Researcher: The target is a RidA family protein from Actinomycetes: MSGQIARLGDGTAVAPGDLAGQVAQALRNTGRALAGADASFEDVVRLTFYVTDWAPEKIGPFMAGIESVVEELGLPWPLPPASLIGVDYLFEPDVLVELEATAIAQ

The starting binder is a nanobody: QVQLVESGGGMVQPGGSLRLSCAASGFTHEPVLSSWVRRAPGKGPEWVSTISGDSSFISYADSVKGRFTISRDNAKNTLYLQMNSLKPEDTALYYCATLDRHRGIRNLHWGQGTQVTVSS

How does it sit?

Modeller: Numbering each chain sequentially, the binder's CDR3 residues Arg106 and Leu108 form backbone hydrogen bonds with Leu84 and Ala82 on a target strand. Binder Leu33, Trp47, Thr50 and Phe57 lie against a helical stretch, and several framework residues surround target Trp77. These structures, like every change in binding here, are computed rather than measured.

Researcher: Binder Ser35, in CDR1, has no lasting contact. Would you expect Ser35→Met to help?

Modeller: Yes, it should help greatly, and it becomes the current lead. Methionine reaches target Ile59 and Met63, probably filling a hydrophobic gap. Binder Arg106 also gains packing against target Trp54.

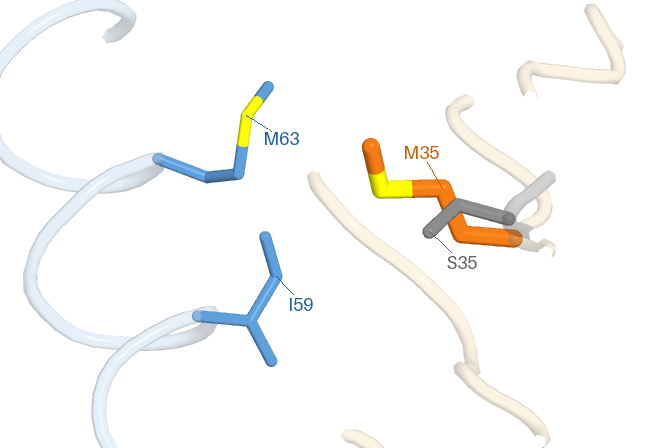
Ser35→Met, with the old side chain gray, the new one orange, and target Ile59 and Met63 blue. In every panel, a dashed line is a polar contact in that particular model; only those that persist from model to model count as bonds in the text.

Researcher: Asn107, in CDR3, hydrogen-bonds to target Ser83. Does Asn107→Ser outperform the current lead?

Modeller: No, it is predicted to underperform. Serine only grazes target Ala82 and Ser83, and may be too short for the bond.

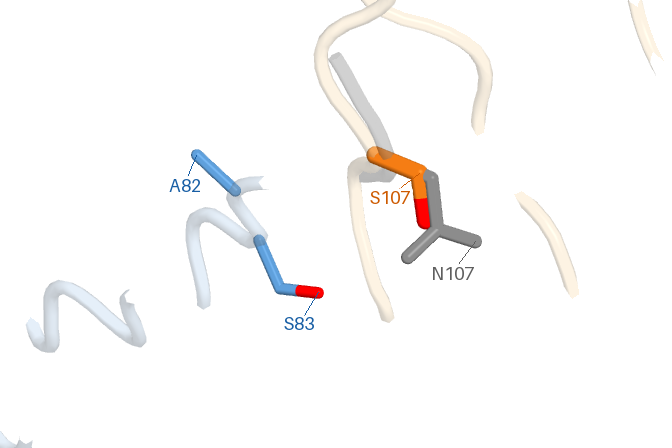
Asn107→Ser beside target Ala82 and Ser83.

Researcher: Evaluate Asn107→Asp at that same contact: better, worse or equivalent?

Modeller: About equivalent in predicted binding, so asparagine stays. Aspartate, similar in shape, preserves the hydrogen bond to target Ser83.

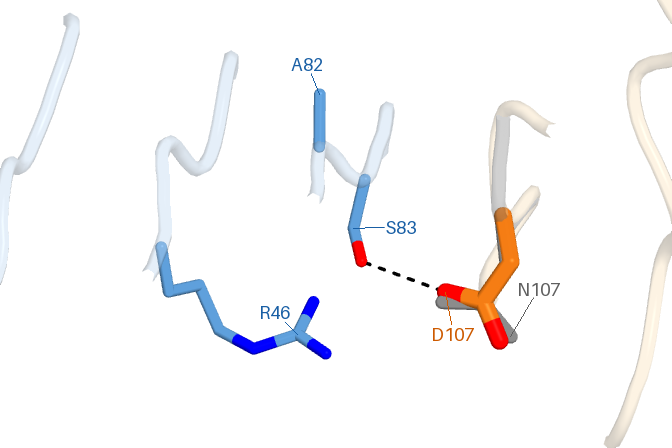
Asn107→Asp with target Arg46, Ala82 and Ser83.

Researcher: Binder Leu108 rests against target Ala82 and bonds to its backbone. What consequence does Leu108→Tyr have?

Modeller: Predicted binding becomes much weaker. No reliable arrangement of the complex emerges, so crowding by the larger ring is only a guess.

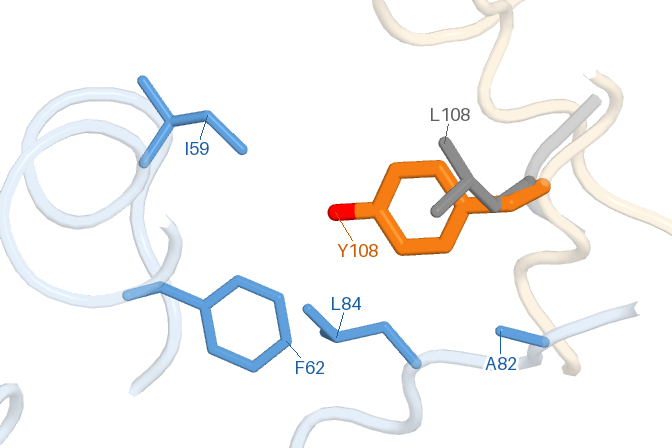
Leu108→Tyr with target Ile59, Phe62, Ala82 and Leu84.

Researcher: Binder Met35 touches target Ile59 and Met63, and CDR3's Ile105 touches target Ile85. Do Met35→Ile and Ile105→Phe together hold the target more firmly?

Modeller: No, far less firmly, by prediction. Phe105 still meets target Ile85, but Ile35 keeps only target Met63, and binder Arg106 leaves target Trp54. Shorter reach at 35 may contribute, though this trial cannot separate the mutations.

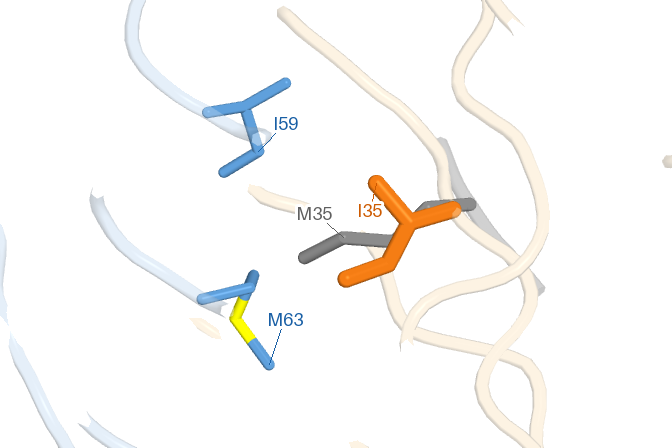
Met35→Ile beside target Ile59 and Met63.

Researcher: Pro31, in CDR1, makes no consistent contact. Assess whether Pro31→Ile damages binding.

Modeller: It doesn't; predicted binding improves, and the mutation joins the current lead. Isoleucine makes no consistent contact either, so the contacts don't explain this. Removing proline might let the loop settle differently.

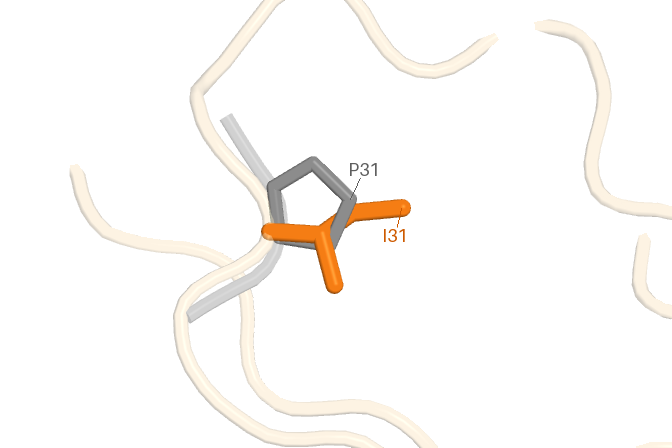
Pro31→Ile, with no target residue near enough to draw.

Researcher: Would you expect Asn107→Leu, replacing the hydrogen-bond partner of target Ser83, to help?

Modeller: No, it is expected to hinder engagement severely. Leucine merely brushes target Arg46, Ala82 and Ser83. It is close to asparagine in size, which points to the missing polar group as the problem.

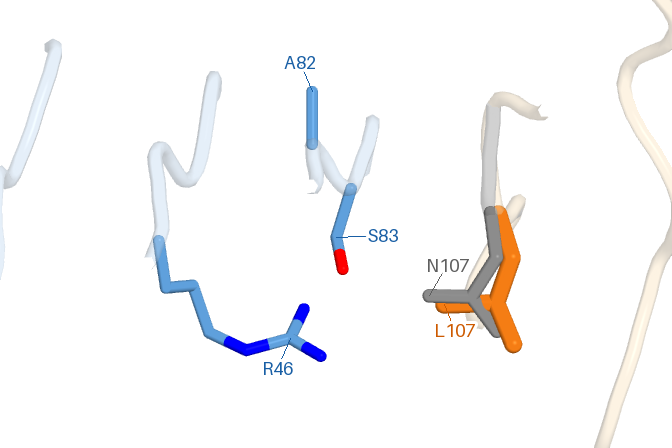
Asn107→Leu near target Arg46, Ala82 and Ser83.

Researcher: CDR1's Leu33 now touches target Pro56 and Ile59, while CDR2's Phe57 covers target Pro56 and Glu57. Does Leu33→His with Phe57→Tyr beat the current lead?

Modeller: No, the pair is predicted to bind less well. Tyr57 retains both contacts, while His33 loses target Ile59. A more polar residue may suit that patch poorly, but neither mutation is isolated.

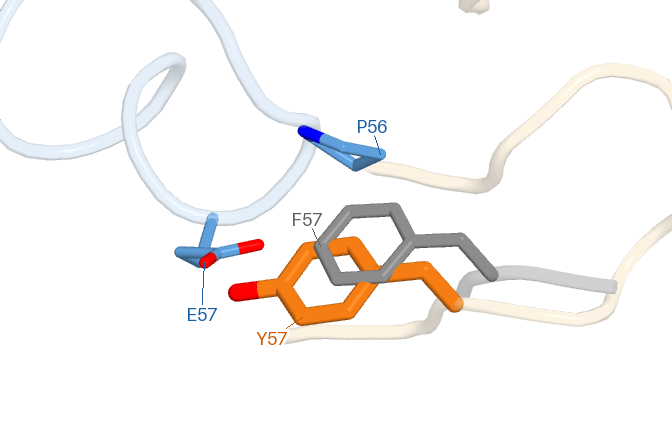
Phe57→Tyr beside target Pro56 and Glu57.

Researcher: Evaluate Asn107→Phe, again at the bond to target Ser83.

Modeller: A worse binder, as modelled. The ring skims target Ala82 and Ser83, apparently offering too little to replace the hydrogen bond.

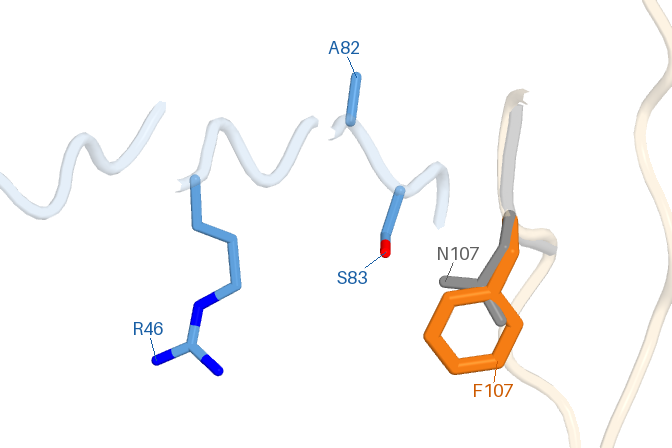
Asn107→Phe with target Arg46, Ala82 and Ser83.

Researcher: Besides its backbone bond, binder Arg106 lies against target Trp54 and Leu84. What does Arg106→Gln do?

Modeller: Predicted binding weakens. Glutamine keeps both interactions with target Leu84 but trades packing against target Trp54 for a hydrogen bond. Arginine's long, positively charged side chain may suit that aromatic ring better.

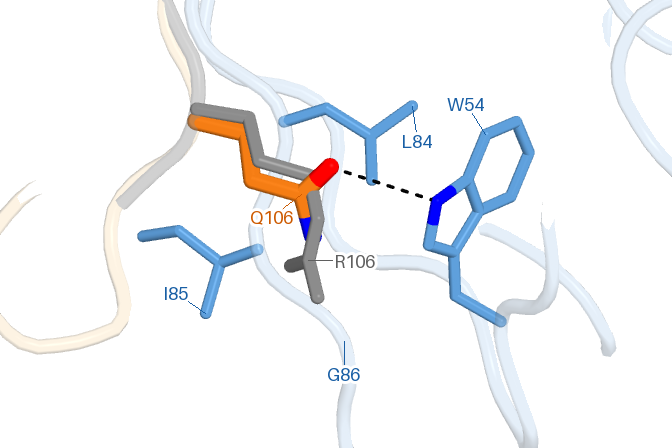
Arg106→Gln with target Trp54, Leu84, Ile85 and Gly86.

Researcher: Binder Ile105 sits against target Ile85. I'm curious whether Ile105→Leu gives a firmer hold.

Modeller: No, the predicted hold is far looser. Leucine still touches target Ile85, but binder Arg106 loses target Trp54. The different branching may shift this part of the loop.

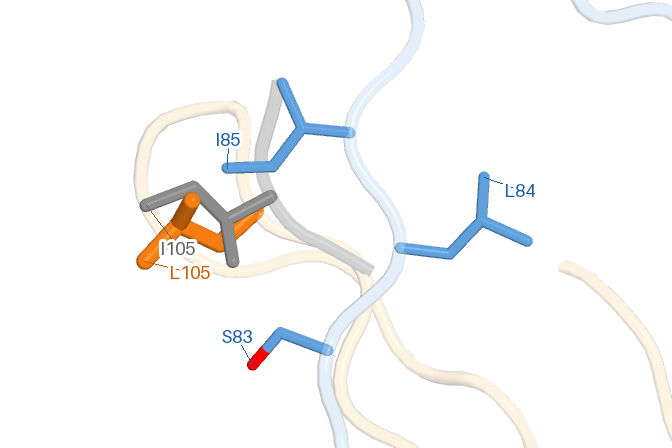
Ile105→Leu beside target Ser83, Leu84 and Ile85.

Researcher: Binder Met35 contacts target Ile59 and Met63, and binder Arg106 contacts target Trp54 and Leu84. Assess whether Met35→Ser with Arg106→Glu damages binding.

Modeller: It does; computed binding suffers greatly. Ser35 scarcely reaches target Ile59. Glu106 keeps its hold on target Leu84 but hydrogen-bonds to target Trp54 instead of packing there. Earlier trials suggest both losses of packing matter, though their shares are unknown.

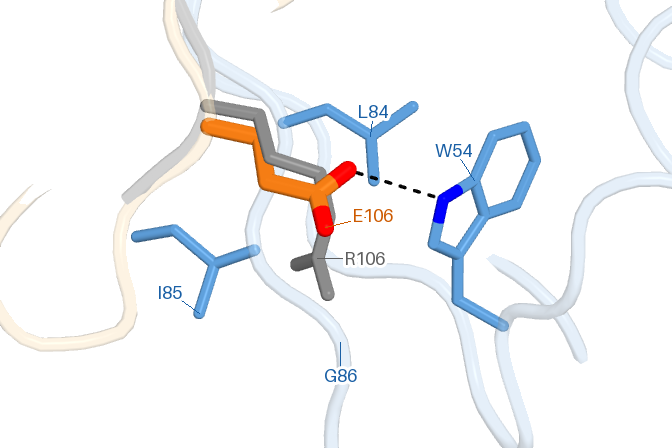
Arg106→Glu with target Trp54, Leu84, Ile85 and Gly86.

Researcher: Neither Leu99 nor Arg101, in CDR3, stays in contact with the target. Would you expect Leu99→Phe with Arg101→Lys to help?

Modeller: Yes, the pair should help, and both enter the current lead. Phe99 reaches target Leu84, binder Trp47 gains target Ile59, and Lys101 has no lasting contact. Added hydrophobic packing is a plausible reason, but neither mutation can be credited alone.

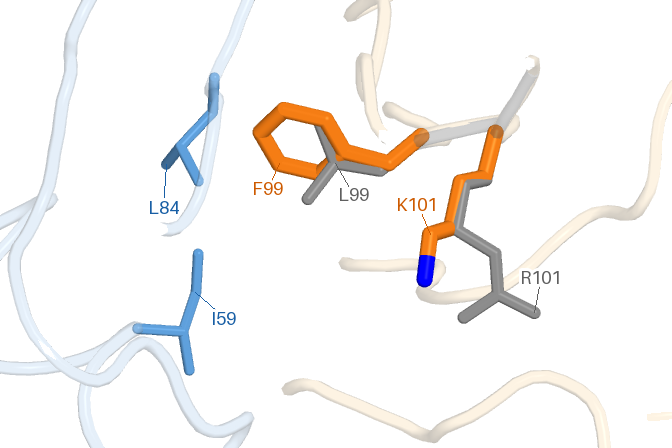
Leu99→Phe and Arg101→Lys with target Ile59 and Leu84.

Researcher: Binder Leu33 now rests only on target Ile59. What follows from Leu33→Lys?

Modeller: Much weaker predicted binding, with no dependable placement of the nanobody. Putting a charge against a hydrophobic patch may be the cost.

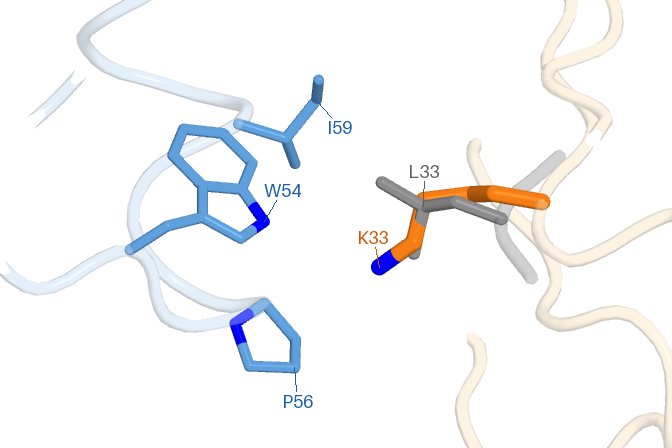
Leu33→Lys with target Trp54, Pro56 and Ile59.

Researcher: Binder Ile105 still touches target Ile85. In the current lead, does Ile105→Leu leave the target more firmly bound?

Modeller: No, about as firmly by prediction, so isoleucine stays. Leucine touches target Ser83 and Ile85, while binder Phe99 loses target Leu84, perhaps an even trade. The large penalty seen earlier appears to depend on the surrounding loop sequence.

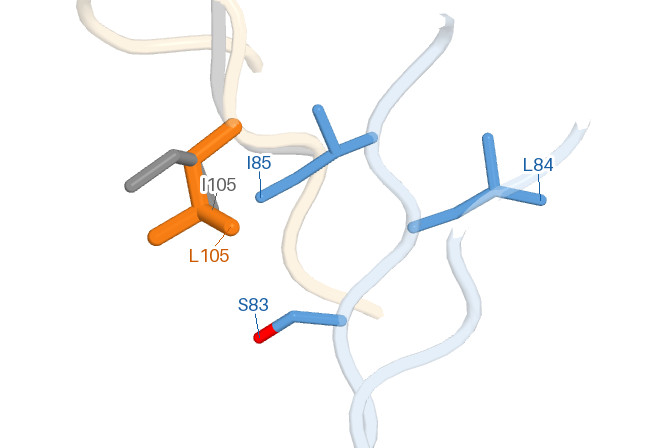
Ile105→Leu near target Ser83, Leu84 and Ile85.

Researcher: Assess whether Arg106→Phe, at the contact with target Trp54 and Leu84, damages binding.

Modeller: It does; modelled binding suffers. Phenylalanine preserves those contacts and the backbone bond, but binder Leu33 and Trp47 lose target Ile59, and binder Phe99 loses target Leu84. Local packing seems insufficient; arginine's shape or charge may help seat the wider interface.

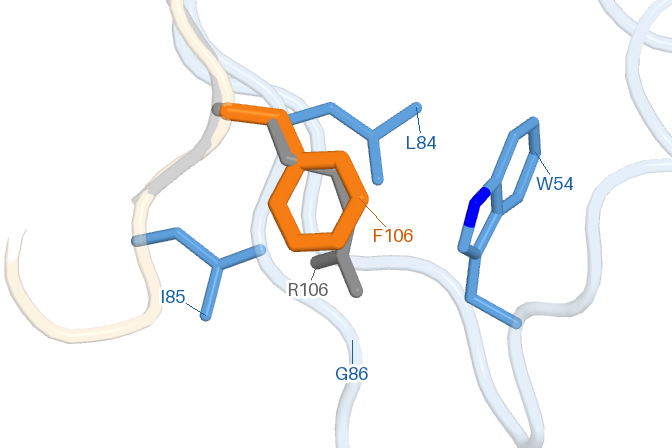
Arg106→Phe with target Trp54, Leu84, Ile85 and Gly86.

Researcher: Binder Asn107 still bonds to target Ser83. Does Asn107→Asp outperform the current lead now?

Modeller: No, predicted performance is on par, and asparagine remains. Binder Leu33 loses target Ile59, but the hydrogen bond survives, which seems to matter more than the charge at this position.

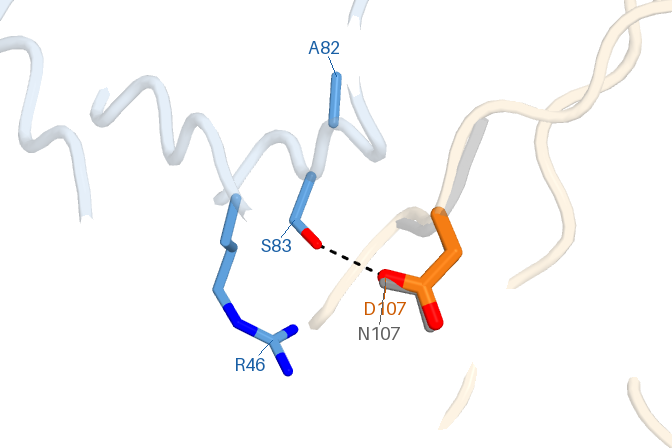
Asn107→Asp beside target Arg46, Ala82 and Ser83.

Researcher: Which design ranks best overall?

Modeller: The one carrying Pro31→Ile, Ser35→Met, Leu99→Phe and Arg101→Lys. It is predicted to bind far better than the start, with a confidently modelled interface: QVQLVESGGGMVQPGGSLRLSCAASGFTHEIVLSMWVRRAPGKGPEWVSTISGDSSFISYADSVKGRFTISRDNAKNTLYLQMNSLKPEDTALYYCATFDKHRGIRNLHWGQGTQVTVSS

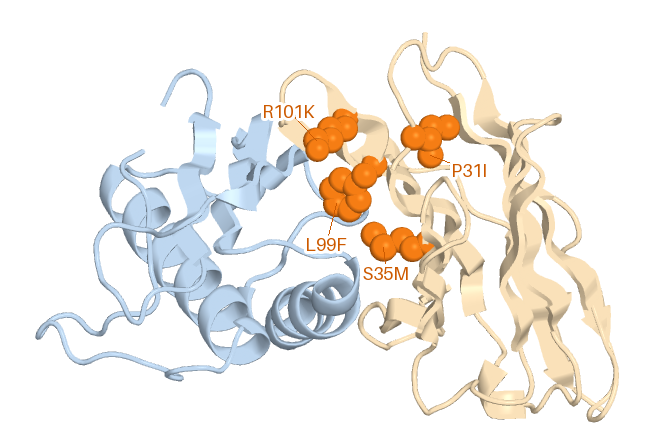
The final complex, with the target pale blue, the binder pale orange, and side chains that differ from the start as orange spheres.

Researcher: What does this target want from a binder?

Modeller: The predictions favor hydrophobic cover over target Ile59 and Met63, supplied by a long methionine at binder position 35 together with Leu33 and Trp47.

Along the target strand, they favor backbone pairing through binder positions 106 and 108, with arginine at 106 against target Trp54 and leucine at 108. Between them, asparagine or aspartate supplies the hydrogen bond to target Ser83. Isoleucine is the safer choice at binder position 105, since leucine is tolerated in only one of two settings. Binder Phe99 with Lys101 is favored as a pair, and Ile31 is favored despite lacking a lasting contact.

The binder's Arg39, Pro45, Tyr95 and Trp110 enclose target Trp77, though no trial tests them. The predictions argue against lysine at binder position 33, serine at 35, glutamine or phenylalanine at 106, tyrosine at 108, and side chains at 107 that give up the hydrogen bond.